Biochemist: What surface does this minibinder cover on its target, the nicotinamide-nucleotide adenylyltransferase from the Parcubacteria group?

Structural biologist: A largely hydrophobic helical patch and a neighboring loop, bordered by charged side chains. Every structure and binding outcome we discuss is a computational prediction, not a measurement.

Biochemist: The target sequence is: MTDFSNKTCLFPGRFQPFHTGQMMVLEGMVKLCGKVVVVIGSSDQRDTKEHPFSWDERREMVQRALQEKNLIEANVVIVGVPDVAEDAKWLDHVREKVGAFDAVWTGNPAVEKLCGSHGIEVKEIKKVPGFDGGKILQMMCDDDAFWDEKVPNAVAKYIKFIDGANRVRNLG

The starting binder, 77 residues long, is: QEEEEEEDEEEFKEFIEFLRDIQDLPEEERKEAVKEFFRKLWGLDEDEVEIFAQPFLKYFKRFEKSELRKEEEEEKQ

Computed backbone of the complex, before any changes:
Amino acid sequence: MTDFSNKTCLFPGRFQPFHTGQMMVLEGMVKLCGKVVVVIGSSDQRDTKEHPFSWDERREMVQRALQEKNLIEANVVIVGVPDVAEDAKWLDHVREKVGAFDAVWTGNPAVEKLCGSHGIEVKEIKKVPGFDGGKILQMMCDDDAFWDEKVPNAVAKYIKFIDGANRVRNLG
Amino acid sequence: QEEEEEEDEEEFKEFIEFLRDIQDLPEEERKEAVKEFFRKLWGLDEDEVEIFAQPFLKYFKRFEKSELRKEEEEEKQ
């Protein structure tokens, strides 16, 4: 059994949008890890088909989801990391933002390999079937109202508040 | 990418079949089935899987309802 209770654990992702599959992971990390750092990748990208929401908007999604579950006082930090040309520099950016960290929870093979090769503990988290950011964005493009059942209620309300489905539709 | 999309669809079909298989089980047996699902999915140990069990049962129930409604709408068309 790996004990994460005294560890700083990263949860990297694009979170376009932050969805229920990711919330399942985050809720568990909050209970199992000493500190959780949500790392919002591609933080420098916004207003494109592949990256419709800014990192500030994605941070808001995560914060509202945590608040809805009364986890706002949990030891969770949210940071943004831009795209970088070299994978190794991505780790440097994370360290600059959060200092030392002990482990990463990820389903992304590139992140697993990068972190593993640098002695960072990796907890592999496979995608929960039925939850995919790209497919959720496509549902918004298709005017499929079902998209709001794929994200936490607070996230759905926030996306509706910023008229986010129309933004995604117009970008597509 | 096409090969990844086909794997995702098959995994989703298997997931929906799993939900249907457990929906008629007594609550305690359904909880045990969900625990085993997460144990396999994320390599969780006994203590970890307990932490996920109650929140996950809530999320699974929502997925089940949503997918059943979607199928009913598709059958009407």

Call the best design at any point the template. What does F52P+E67R+R69A do to this one?

Structural biologist: In binder helix 3, Phe52 rests against the target's Gly28, Leu32 and Trp105, Glu67 forms a salt bridge with target Lys150, and Arg69 grazes target Glu149. The variant is predicted to bind worse, and has no reliable placement. Proline probably strains the helix while removing a ring, though the charge changes may contribute.

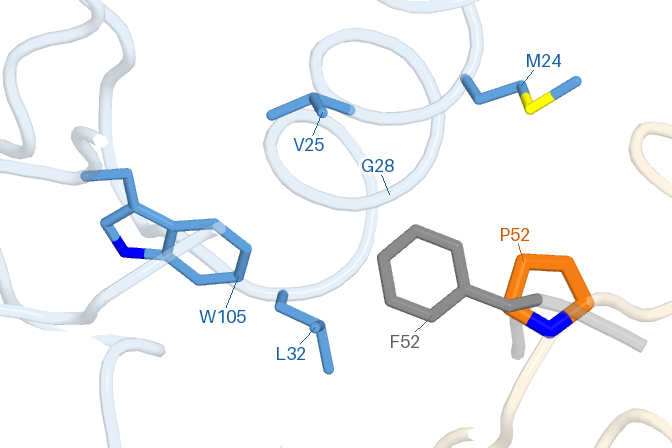
F52P, with the variant overlaid on the earlier pose, shows the old side chain in gray, the new in orange, and target residues including Gly28, Leu32 and Trp105 in blue. Dashes in these pictures mark polar contacts in a single prediction; the discussion ignores those that don't recur across predictions.

Biochemist: What about D45N+P55V+R62K?

Structural biologist: Asp45, in a binder loop, touches target Met1. In helix 3, Pro55 brushes target Glu27 and Lys31, and Arg62 brushes target Glu149, Val151 and Asn153. This combination is predicted to strengthen binding and becomes the template. Val55 settles against target Met24 and Glu27, Lys62 hydrogen-bonds to the backbone of target Val151, and Asn45 eases off Met1. Valine plausibly suits both helix and patch better than proline, but its effect isn't isolated.

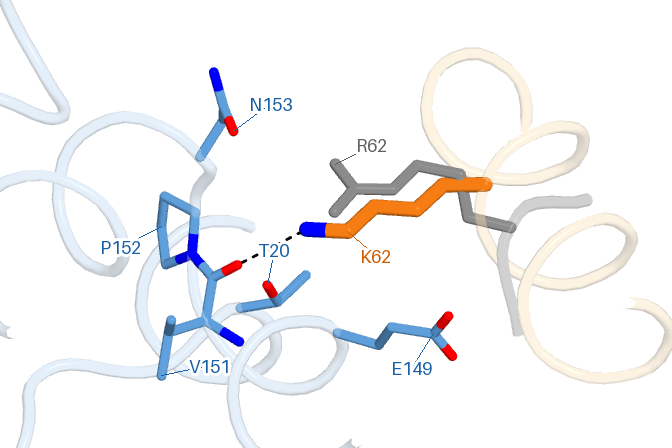
R62K is shown with target Glu149, Val151 and Asn153.

Biochemist: And W42F?

Structural biologist: Trp42, in binder helix 2, lies against target Val25, Ile125 and Lys126, and hydrogen-bonds to that lysine's backbone. The mutation is computed to be unfavorable. Phe42 meets target Lys126 and Val128 instead. It lacks the indole NH needed for the hydrogen bond and loses Val25 and Ile125, which may be the cost in this background.

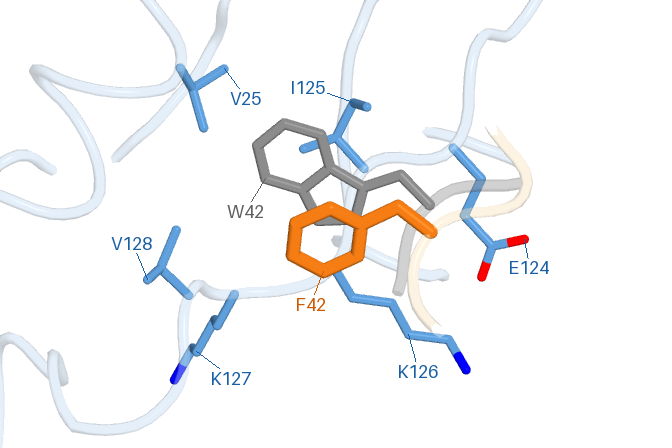
W42F appears beside target Val25, Ile125, Lys126 and Val128.

Biochemist: How does E11D+F12V+W42F fare?

Structural biologist: In binder helix 1, Glu11 skims target Pro129 and Phe12 covers target Gly130, while Trp42 sits as before. The variant is predicted to bind more tightly, so all three mutations enter the template. Asp11 leans on Pro129, Val12 makes only light contact, and Phe42 retains target Val25, Ile125 and Lys126. Binder Glu7 and Glu9 gain salt bridges to target Lys135, replacing that of binder Asp8, and Glu7 hydrogen-bonds to the Gly130 backbone. Since W42F alone is unfavorable, the helix 1 mutations presumably compensate by reseating that end of the binder.

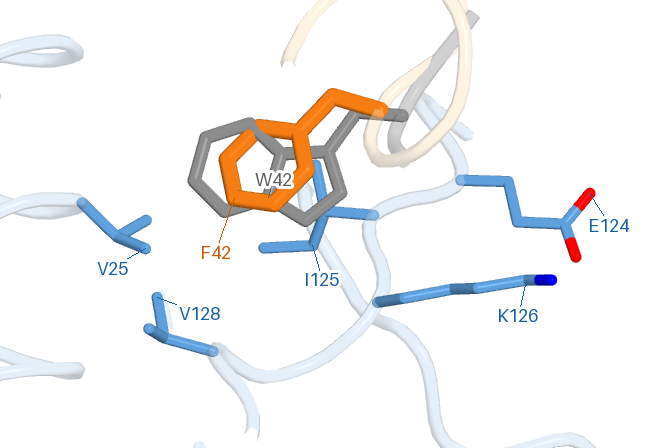
W42F is drawn with target Val25, Ile125 and Lys126.

Biochemist: What happens with V12S+Y59L+K62Y?

Structural biologist: Val12 grazes target Pro129 and Gly130. Binder Tyr59 contacts target Thr20, Met23, Met24 and Lys69 and hydrogen-bonds to target Glu27, while Lys62 hydrogen-bonds to target Val151 and Asn153. Together these mutations are predicted to weaken binding greatly. The binder shifts, Leu59 keeps only Met24, Tyr62 finds no lasting partner, and the bridges to target Lys135 disappear. Losing helix 3's hydrogen bonds is a plausible cause.

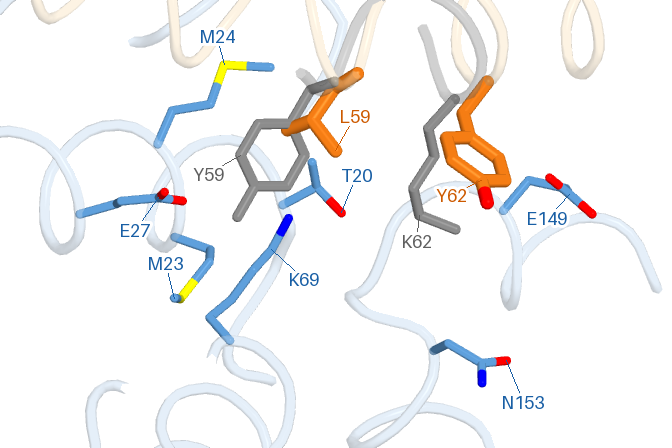
Y59L+K62Y is shown with target Thr20, Met24, Glu27 and Asn153.

Biochemist: And E9Q?

Structural biologist: Glu9, in binder helix 1, pairs with target Lys135. Predicted binding is about the same, and the template stays. Gln9 has no stable contact, and binder Glu7 also loses its bridge to Lys135, suggesting that these charge pairs add little.

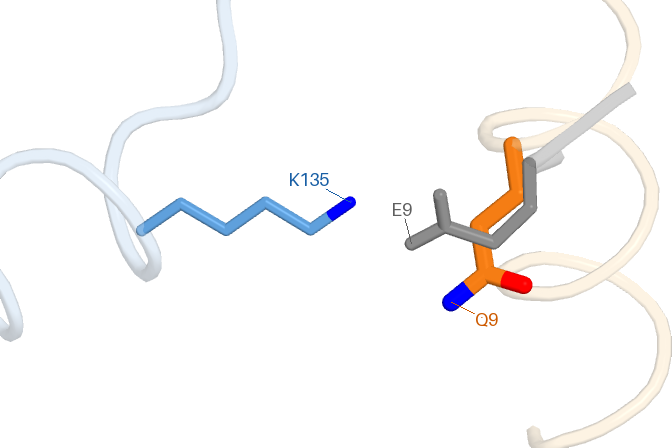
E9Q appears with target Lys135.

Biochemist: What of F52A+F56Y+K70Q?

Structural biologist: Phe52 nestles among target Val25, Gly28, Leu32 and Trp105, Phe56 touches target Met24, and Lys70 bridges to target Asp144 while lying against target Phe146. This variant is predicted to bind far worse. No dependable pose emerges. I suspect alanine leaves the hydrophobic patch unfilled, although the other mutations could matter too.

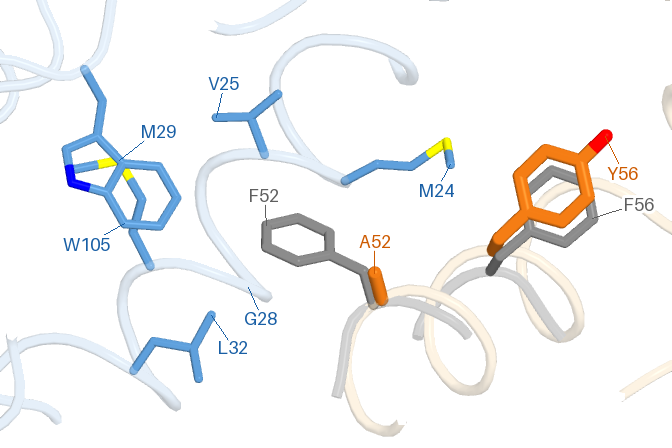
F52A+F56Y is drawn with target Met24, Gly28, Leu32 and Trp105.

Biochemist: How about V55H+S66R+K70Y?

Structural biologist: Along binder helix 3, Val55 contacts target Met24, Glu27 and Lys31, Ser66 meets target Glu149, and Lys70 pairs with target Asp144. The set is computed to be strongly unfavorable. His55 keeps only Lys31, although Arg66 bridges to Glu149 and Tyr70 hydrogen-bonds to Asp144. Binder Phe52 also loses target Val25. Polar contacts at the rim may be unable to offset poorer central packing.

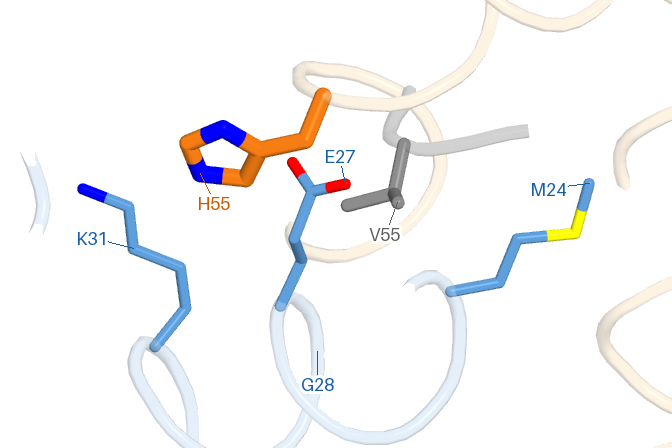
V55H is shown beside target Met24, Glu27 and Lys31.

Biochemist: And L44Q+F52T+K62N?

Structural biologist: Leu44, in a binder loop, just reaches target Lys123, Phe52 fills its hydrophobic site, and Lys62 bonds to target Val151 and Asn153. These mutations are predicted to diminish binding sharply. The binder cannot be placed with confidence, as in the other variants lacking Phe52. That points to a need for the ring, though none of them changes it alone.

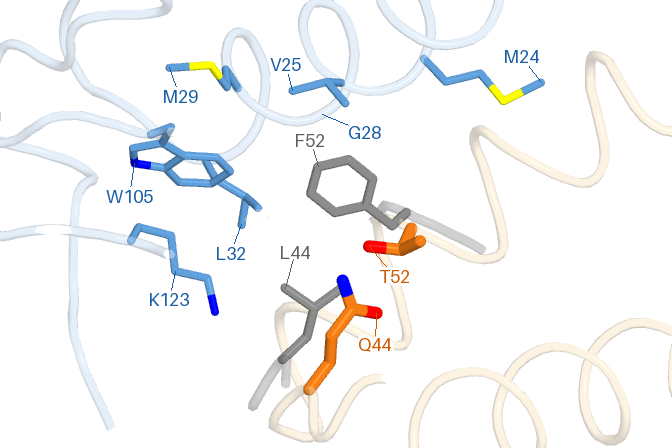
L44Q+F52T appears with target Gly28, Leu32, Trp105 and Lys123.

Biochemist: What does E2Q do?

Structural biologist: Glu2, near the binder's N terminus, touches target Gly41. Computed binding is essentially unchanged, so the template keeps glutamate. Gln2 makes no persistent contact, implying that this peripheral touch is dispensable.

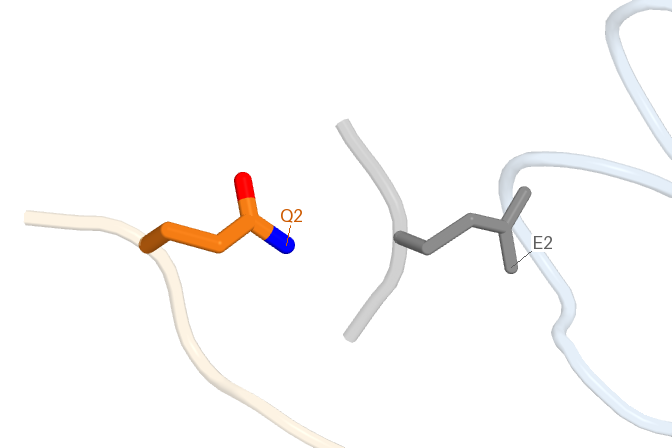
E2Q is shown with the old binder overlaid on the new pose and no target residue near enough to draw.

Biochemist: And Y59N?

Structural biologist: Tyr59, in binder helix 3, spans target Thr20, Met23, Met24 and Lys69 and hydrogen-bonds to target Glu27. The mutation is predicted to boost binding and joins the template. Asn59 trades those contacts for a hydrogen bond to Lys69. Meanwhile binder Phe42 reaches Met24, and binder Lys62 gains a salt bridge to target Glu149 and a hydrogen bond to the backbone of target Asp148. A small polar residue may let the rest of the interface settle closer.

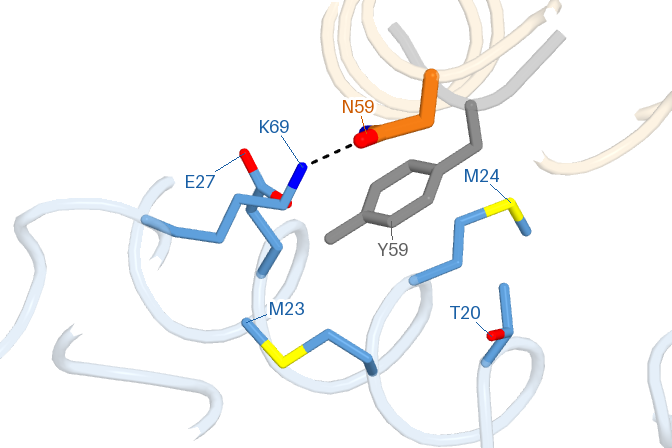
Y59N is drawn with target Thr20, Met24, Glu27 and Lys69.

Biochemist: What about L41Q?

Structural biologist: Leu41, in binder helix 2, rests on target Lys126. The variant is predicted to bind about as well, and isn't carried forward. Gln41 lightly brushes target Lys126, Lys127 and Pro129, so close hydrophobic contact seems optional here.

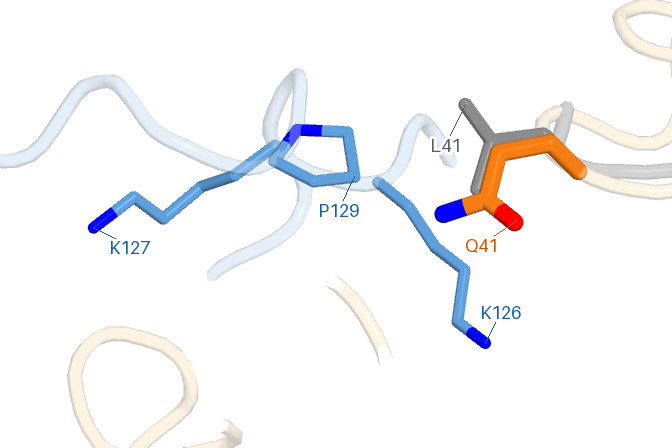
L41Q appears beside target Lys126, Lys127 and Pro129.

Biochemist: How does D47K+F56L+E74Y turn out?

Structural biologist: In binder helix 3, Asp47 grazes target Leu32, Phe56 presses on target Met24, and Glu74 has no regular partner. The variant is predicted to bind much more weakly. Leu56 still meets Met24, while Lys47 and Tyr74 make no lasting contact. Binder Val12, Phe15 and Phe42 lose their hold on target Pro129, Val128 and Met24, respectively. The Phe56 ring might brace the surrounding interface, but the contacts don't single out a cause.

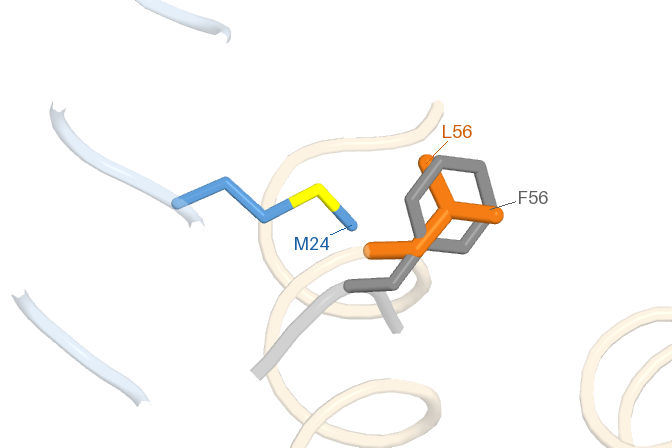
F56L is shown with target Met24.

Biochemist: And E9D?

Structural biologist: Binder Glu9 forms its salt bridge with target Lys135. The mutation is computed to be neutral, leaving the template as it is. Asp9 keeps the bridge, so side-chain length appears unimportant there.

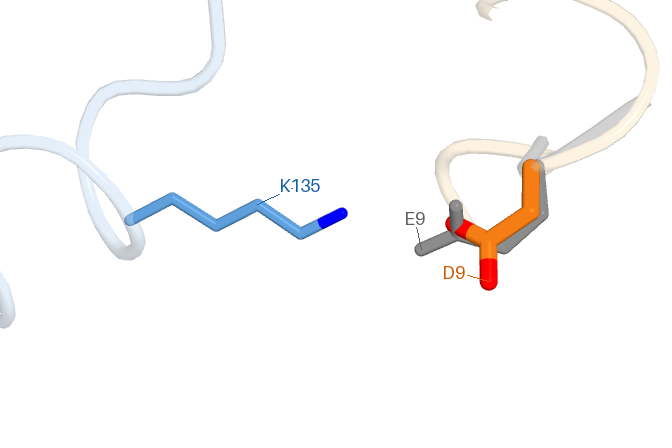
E9D is drawn beside target Lys135.

Biochemist: What happens with F63M?

Structural biologist: Phe63, in binder helix 3, fits against target Thr20, Met24 and Phe131. This mutation is predicted to weaken binding. Met63 keeps Met24 and Phe131 but loses Thr20, and packing elsewhere rearranges, with binder Phe38 leaving Met24. A flexible chain probably fills this space less well than a flat ring.

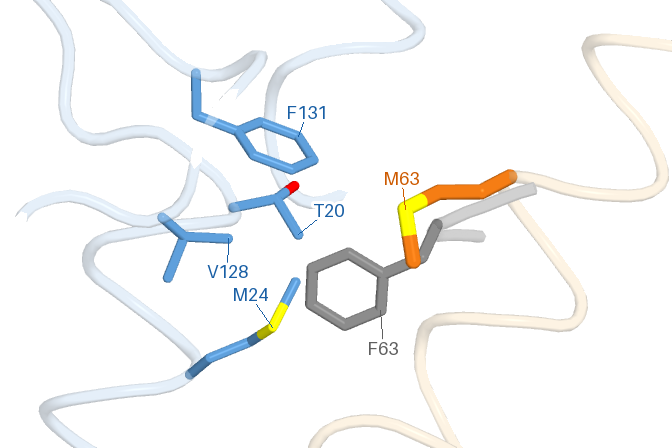
F63M appears with target Thr20, Met24 and Phe131.

Biochemist: And D11P+F42L+F56L?

Structural biologist: Asp11 leans on target Pro129, Phe42 contacts target Met24, Ile125 and Lys126, and Phe56 also meets Met24. The variant is predicted to bind far worse, and no trustworthy pose remains to inspect. Proline may disturb helix 1, and removing both rings may loosen the cluster around Met24.

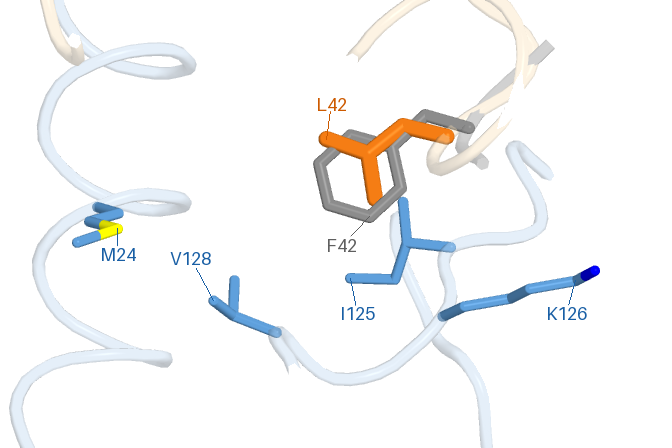
F42L is shown with target Met24, Ile125, Lys126 and Val128.

Biochemist: Which design is best overall?

Structural biologist: The one carrying E11D+F12V+W42F+D45N+P55V+Y59N+R62K. It is predicted to bind far better than the start, with a confidently modelled interface.

Its sequence is: QEEEEEEDEEDVKEFIEFLRDIQDLPEEERKEAVKEFFRKLFGLNEDEVEIFAQVFLKNFKKFEKSELRKEEEEEKQ

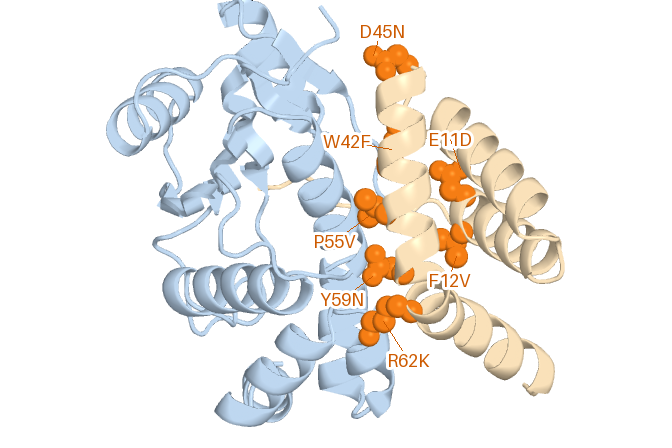
The final complex shows the target in pale blue, the binder in pale orange, and side chains differing from the start as orange spheres.

Biochemist: So what does this target want from a binder?

Structural biologist: The predictions favor an aromatic cluster around target Met24, formed by binder phenylalanines 38, 42, 52, 56 and 63, with a compact valine at 55. The evidence for a ring is direct at 63, comes from combined mutations at 42, 52 and 56, and rests on contacts alone at 38. Beside that cluster, they favor a small polar Asn59 facing target Lys69, and a Lys62 that reaches target Glu149 and nearby backbone carbonyls. Phe42 is favored in company with Asp11 and Val12, which lie over target Pro129.

Binder positions 2, 9 and 41 appear tolerant of polar substitutions. The predictions argue against replacing the central rings with smaller or flexible side chains, and more tentatively against proline within the contact helices or bulky rings at 55 and 62.